Researcher: A loop tyrosine on our target, a rhodanese-like domain protein, lies against a tryptophan, an isoleucine and an arginine of an 82-residue minibinder.

The target sequence is MKHNLSIICLFFVAAYTGFAQESLDGLLKKHHTSKVPYISVEELAMPNTQALILDAREFQEYQVSHIKDAVFVGYNTFNLEQTALLINNKQQPIVVYCSLGIRSETISNRLLKAGYTNVYNVYGGIFEWVNNGFDVYDSKGNKTNNIHAFSPEWSKWLKKGNKVFN

The starting binder is QQQQQQQEEHWERIRQIRKAFRIFRIMMAVLAFVMEEIEEEKKRNGGESDEEDEEIAIILIILMIAQQAYIQALMQERRQQQ

The two are predicted to dock like this:
Amino acid sequence: MKHNLSIICLFFVAAYTGFAQESLDGLLKKHHTSKVPYISVEELAMPNTQALILDAREFQEYQVSHIKDAVFVGYNTFNLEQTALLINNKQQPIVVYCSLGIRSETISNRLLKAGYTNVYNVYGGIFEWVNNGFDVYDSKGNKTNNIHAFSPEWSKWLKKGNKVFN
Amino acid sequence: QQQQQQQEEHWERIRQIRKAFRIFRIMMAVLAFVMEEIEEEKKRNGGESDEEDEEIAIILIILMIAQQAYIQALMQERRQQQ
Repeated sequence: MKHNLSIICLFFVAAYTGFAQESLDGLLKKHHTSKVPYISVEELAMPNTQALILDAREFQEYQVSHIKDAVFVGYNTFNLEQTALLINNKQQPIVVYCSLGIRSETISNRLLKAGYTNVYNVYGGIFEWVNNGFDVYDSKGNKTNNIHAFSPEWSKWLKKGNKVFN
Repeated sequence: QQQQQQQEEHWERIRQIRKAFRIFRIMMAVLAFVMEEIEEEKKRNGGESDEEDEEIAIILIILMIAQQAYIQALMQERRQQQ
């Protein structure tokens, strides 16, 4: 029994590390066209992370919920000069996220090209954040299970939470 | 060429970090399972558990501490390359 349990655990570990990552990796590798580095949601969730967190979605998505202390900068309405007013210096740690990390690659790359040297894109965005059980907050500062899922097509990447559309 | 190399380096780094966190989460799940078995053994054996199962739990805790140190080292390396 104990011998079989050890074999099962080893098999489970090998299978879990191989299969759970591939579909998101494949999606993001296909869309990764810049030299902006990723940061994981696990790293971002650590208490000692000191970064300006920028939400590069649409305002409607931000209003449903966002990562705590995230500042809305938008995707379609993104303004570099206005965003620069939030940043104290060119080396300040900046983390940009959207739903999955595709829109935010564009926004983070625009910051990188403007001379900001410490910019990260969140791997898997707020969907990965919620899928890992991390909290999101509405615009009144309350914890919520609501999360804007962008569209029915893209919502398959959001595995947890109460999906909101519109 | 330099941009492509930097992209590949960043990609490999995030994969390495995410894998290390995933391994840690699996270790936590295995530890939880082993601790549950120890509690069931104590119920069956009048408060005693199998010494081998307790040794496995201790080894797993030591490995988890080492894994967390490895994760911290990976994060520090990426920070220094910025």

Modeller: That is the target's Tyr123, beside binder residues Trp11, Ile14 and Arg18. The structures and binding effects here, however believable, are computed rather than measured.

Researcher: What do the binder mutations Gln7→Asn and Met75→Phe do?

Modeller: Gln7, in helix 1, hydrogen-bonds to the target backbone at Thr33 and Ser34. Met75, in helix 2, rests on target Glu43 and Met46. The pair ranks lower than the start. No reliable pose emerges, so contacts cannot tell us which is responsible.

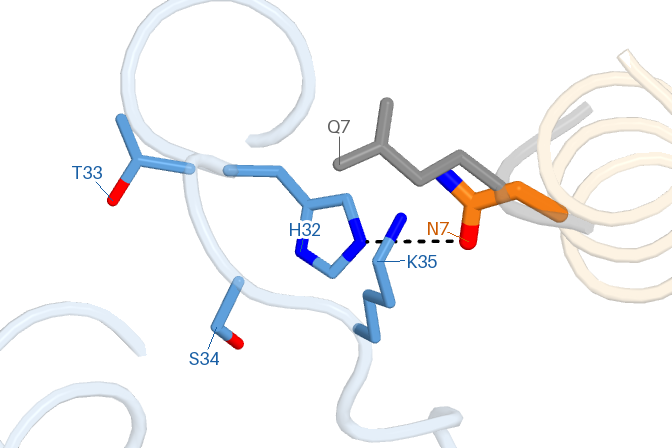
Gln7→Asn near target His32 to Lys35, with the old side chain gray, the new one orange and target residues blue. Here and below, any dashes link polar atoms that lie close in one sampled model; the text follows the consensus of the predictions, so the two can differ.

Researcher: And Gln7→Arg with Arg25→Lys?

Modeller: Gln7 makes those backbone bonds, while Arg25, further along helix 1, forms a salt bridge with target Glu42. This design ranks higher and becomes the current lead. Arg7 lies along target Thr33, Ser34 and Lys35, while Lys25 keeps the bridge and adds a hydrogen bond to target Asn132. Either mutation could account for the gain.

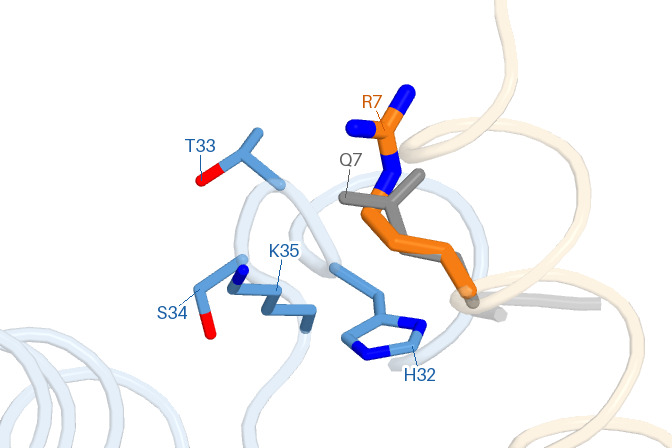
Gln7→Arg beside target His32, Thr33, Ser34 and Lys35.

Researcher: What about Gln82→Leu, at the binder's tail?

Modeller: Gln82 touches target Pro37 and hydrogen-bonds to target Tyr120. The trial ranks about level with the current lead, so glutamine stays. Leucine still meets Tyr120, and binder Gln81 gains a backbone hydrogen bond to target Asn118, perhaps offsetting the lost bond.

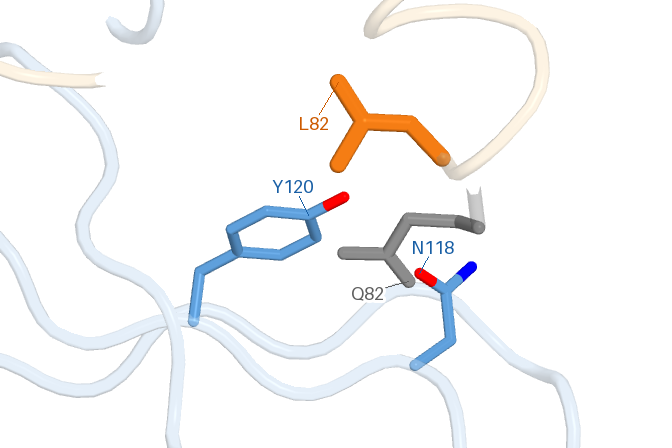
Gln82→Leu near target Asn118 and Tyr120, with the old binder laid onto the new pose.

Researcher: How does Arg15→Gln fare?

Modeller: In the current lead, this helix 1 arginine only grazes target Asp25. Glutamine ranks higher and is carried forward. It hydrogen-bonds to target Tyr123, and binder Trp11 gains contact with target His32. A shorter, neutral side chain may fit better beside the tyrosine.

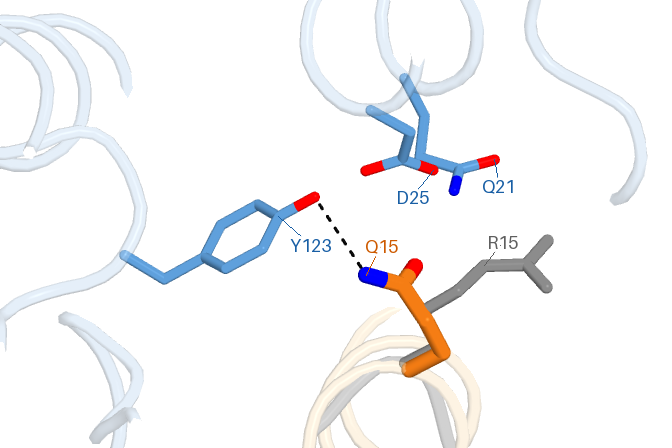
Arg15→Gln with target Gln21, Asp25 and Tyr123.

Researcher: What happens with Met27→Leu and Gln72→Tyr?

Modeller: Met27, in helix 1, leans on target Phe12, and Gln72, in helix 2, hardly reaches target Met46. The result ranks higher, and both mutations join the current lead. Leu27 has no lasting target contact, whereas Tyr72 settles against Met46 and binder Arg78 gains a hydrogen bond to the backbone of target Tyr38. Aromatic rings pair well with methionine, a plausible explanation, though neither mutation is tested alone.

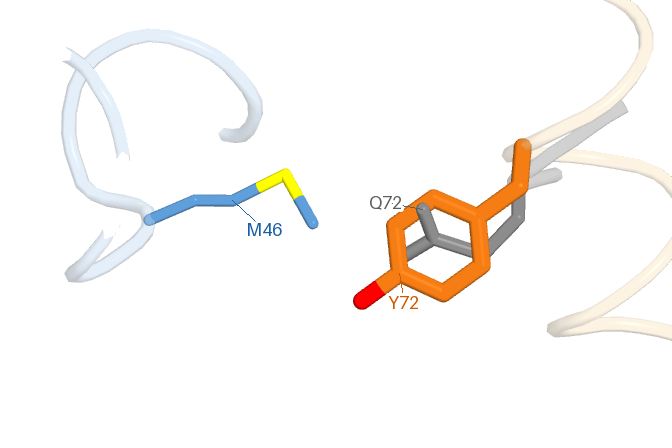
Gln72→Tyr beside target Met46.

Researcher: And Ile14→Thr?

Modeller: Ile14 reaches from helix 1 to target Tyr38, Ile39, Ser40 and Tyr123. Threonine ranks lower than the current lead. It keeps the tyrosines but loses Ile39 and Ser40, suggesting that a smaller, more polar residue fills this space less well.

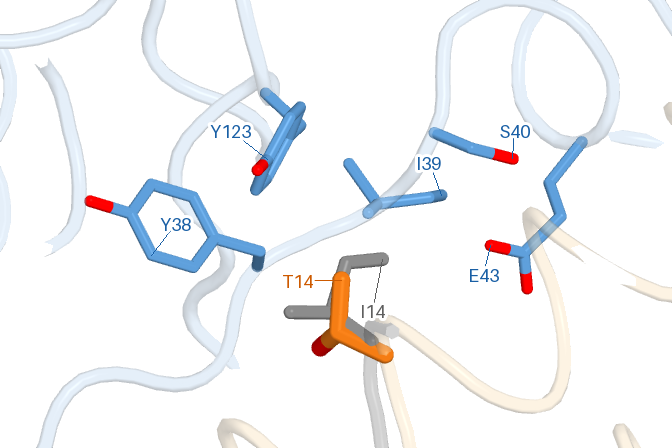
Ile14→Thr among target Tyr38, Ile39, Ser40, Glu43 and Tyr123.

Researcher: What of Gln4→Glu with Val30→Gln, both in helix 1?

Modeller: Gln4 has no stable partner on the target, and Val30 just brushes target Phe11. Together the mutations rank lower. Glu4 remains unengaged and Gln30 meets target Leu10, while binder Ile17 and Phe21 lose target Glu43 and binder Arg78 loses its backbone bond. Those distant losses may be the cost.

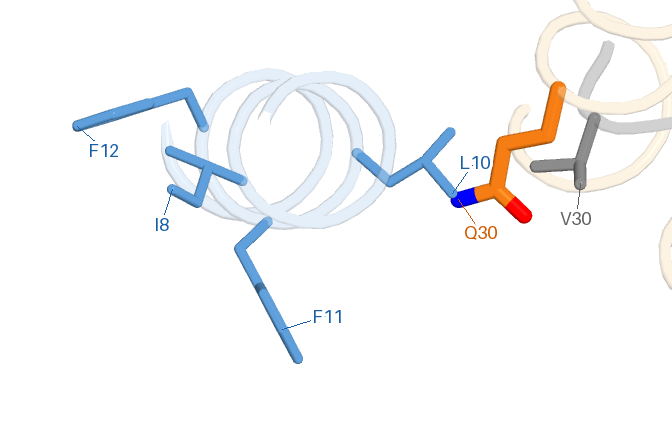
Val30→Gln near target Ile8, Leu10, Phe11 and Phe12.

Researcher: How about Glu36→Ala and Gln76→Glu?

Modeller: The original residues, in helices 1 and 2 respectively, make no persistent target contact. The ranking is essentially unchanged, and neither mutation is kept. The replacements stay off the target too, which probably explains it.

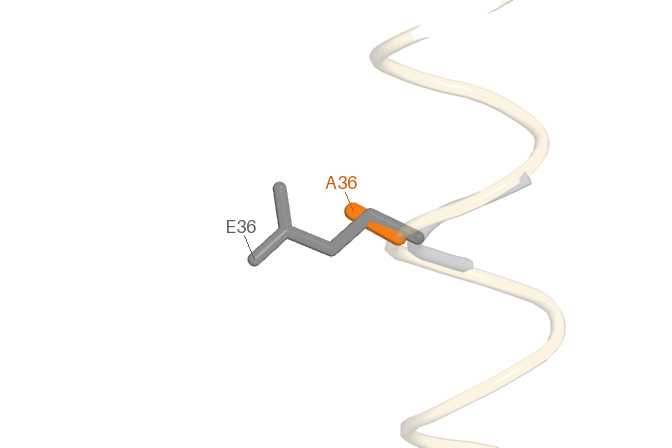
Glu36→Ala, with no target residue close enough to draw.

Researcher: What do Arg7→Asn and His10→Asp do?

Modeller: Arg7 now runs along target His32 to Ser34. Nearby, His10 hydrogen-bonds to the backbone of target Lys35 and touches target Pro37. This variant ranks lower. Asn7 bonds to the Ser34 backbone, but Asp10 only skims Lys35. Reduced coverage of the loop is a likely cause, and either mutation could contribute.

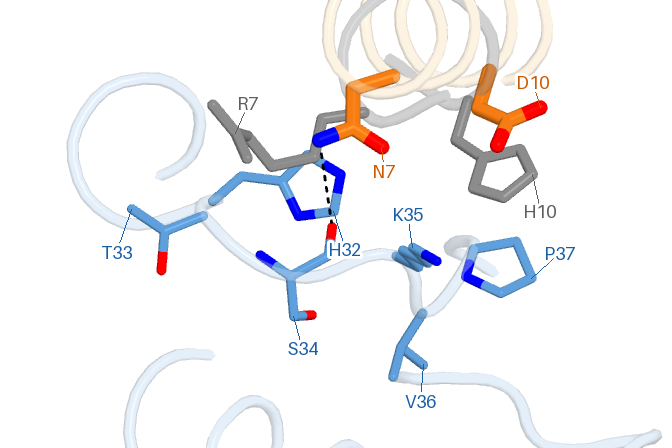
Arg7→Asn and His10→Asp along target His32 to Pro37.

Researcher: And Arg18→Pro?

Modeller: Arg18, in helix 1, forms salt bridges with target Asp25 and Glu128 and lies against target Tyr123. Proline ranks far lower. It touches target Ser40 and Tyr123, but the bridges vanish and the binder shifts. Proline lacks both a charge and the backbone hydrogen that helices use for bonding, so helix distortion may compound the loss.

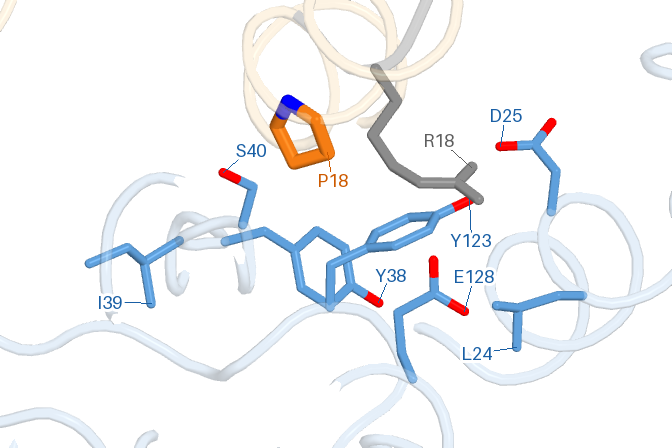
Arg18→Pro with target residues including Asp25, Ser40, Tyr123 and Glu128.

Researcher: What about Ile14→Val with Arg18→Met?

Modeller: Ile14 covers target Tyr38 to Ser40, Arg18 pairs with the target's acids, and both touch Tyr123. The combination ranks lower than the current lead. Valine retains only the tyrosines, as threonine does, and methionine meets target Ser40 and Tyr123 without salt bridges. Lost bulk and lost charge are both plausible causes.

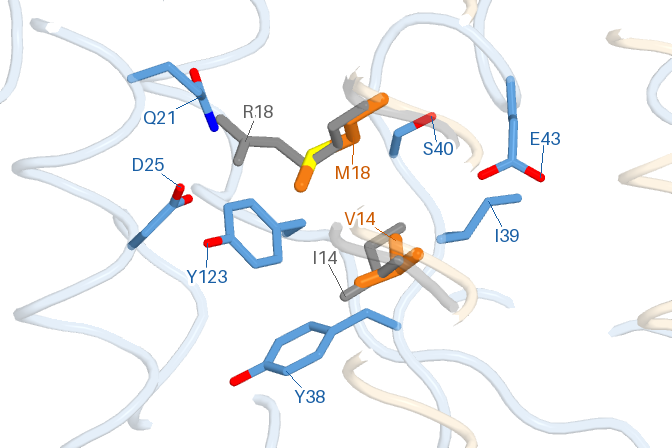
Ile14→Val and Arg18→Met with target residues including Asp25, Tyr38, Ser40 and Tyr123.

Researcher: How do Ile14→Gln and Arg78→Tyr fare?

Modeller: Ile14 occupies that same patch. Arg78, in helix 2, bridges to target Glu43, bonds to the target's Tyr38 backbone and rests on its Tyr120. This trial ranks far lower. There is no dependable pose to inspect, but placing an amide in a largely nonpolar spot while removing a charged anchor could unsettle both helices' contacts.

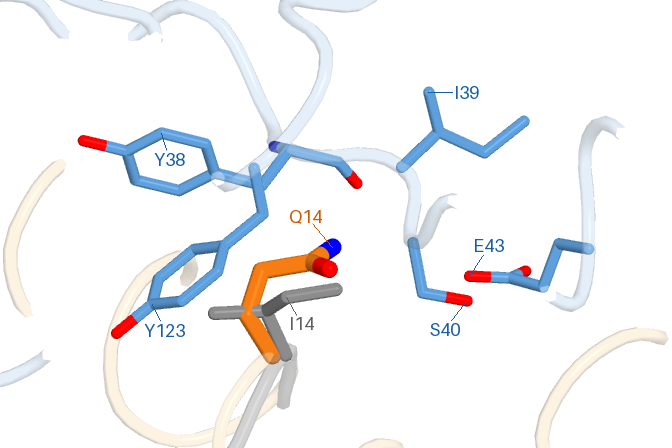
Ile14→Gln laid onto the earlier design's pose, near target Tyr38, Ile39, Ser40, Glu43 and Tyr123.

Researcher: And His10→Asn with Gln15→Met?

Modeller: His10 engages the target's Lys35 backbone and Pro37, and Gln15 bonds to target Tyr123. The pair ranks about even with the current lead and is not adopted. Asn10 preserves histidine's contacts, perhaps because it can donate a hydrogen bond, unlike charged aspartate. Met15 fits against target Asp25 and Tyr123, possibly substituting packing for the bond.

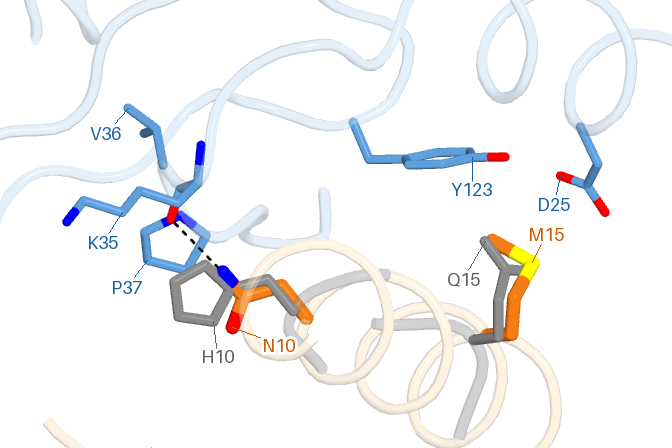
His10→Asn and Gln15→Met near target Asp25, Lys35, Val36, Pro37 and Tyr123.

Researcher: What happens with Lys19→Phe and Glu37→Tyr?

Modeller: Neither helix 1 residue consistently touches the target. The ranking holds about steady, and the current lead stays. The new rings find no regular partner either, so their bulk seems to add nothing.

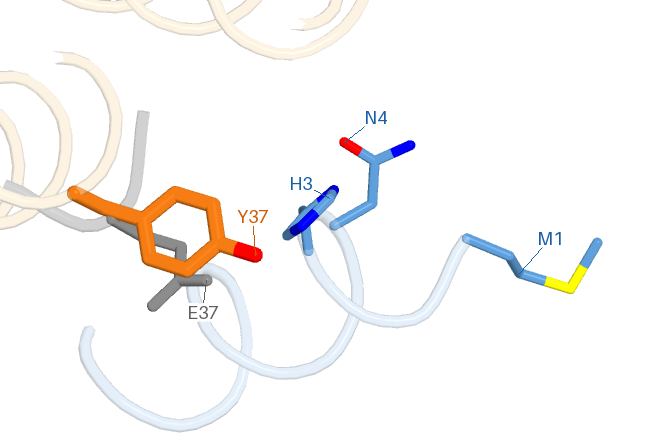
Glu37→Tyr with target Met1, His3 and Asn4.

Researcher: What about Gln3→Glu and Arg18→Lys?

Modeller: Gln3, early in helix 1, grazes target Lys35, while Arg18 bridges target Asp25 and Glu128 beside Tyr123. The variant ranks about the same and is not kept. Glu3 rests on Lys35. Lys18 loses Glu128 but retains the Asp25 bridge and hydrogen-bonds to Tyr123. Alongside proline and methionine, this suggests that positive charge matters more than arginine itself, although Glu3 might be compensating.

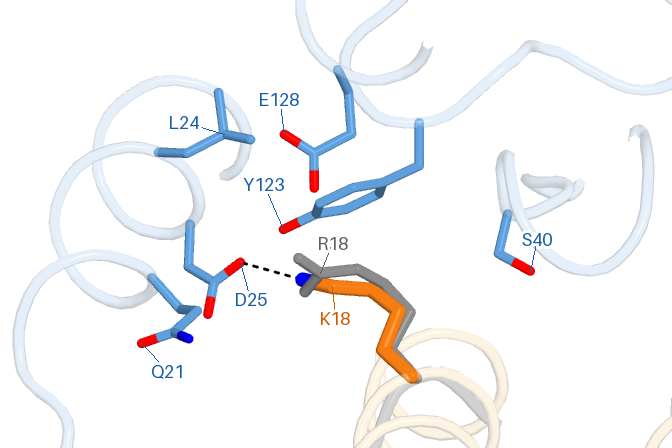
Arg18→Lys with target residues including Asp25, Tyr123 and Glu128.

Researcher: Which design is best overall?

Modeller: The one carrying Gln7→Arg, Arg15→Gln, Arg25→Lys, Met27→Leu and Gln72→Tyr. It ranks far higher than the start, with a confidently predicted interface.

Its sequence is QQQQQQREEHWERIQQIRKAFRIFKILMAVLAFVMEEIEEEKKRNGGESDEEDEEIAIILIILMIAQQAYIYALMQERRQQQ

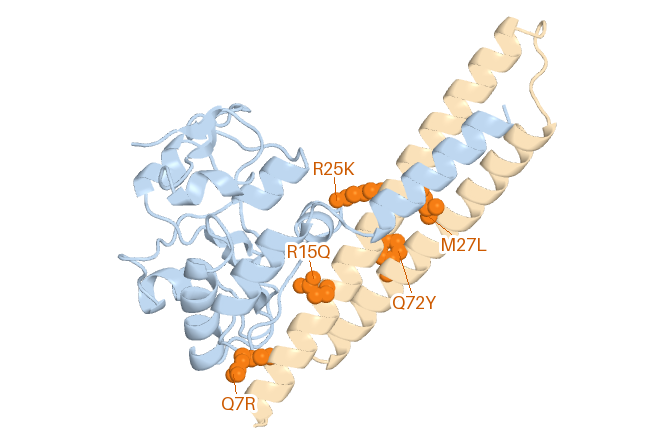
The final complex, target pale blue and binder pale orange, with side chains that differ from the start as orange spheres.

Researcher: So what does this target want from a binder?

Modeller: Around target Tyr38 and Tyr123, the predictions favor isoleucine's nonpolar bulk at binder position 14, a neutral glutamine or perhaps methionine at 15, and a positive charge at 18. Binder Trp11 makes broad contact there, though no trial changes it.

Along the target's His32 to Pro37 loop, they favor a long side chain such as arginine at binder position 7 and a hydrogen-bond donor at 10. Positive residues at 25 and 78 suit target Glu42 and Glu43, and an aromatic at 72 suits target Met46, although all of these rest on paired mutations.

They argue against smaller or polar residues at 14, losing the charge at 18, especially to proline, and, more tentatively, asparagine at 7 or aspartate at 10.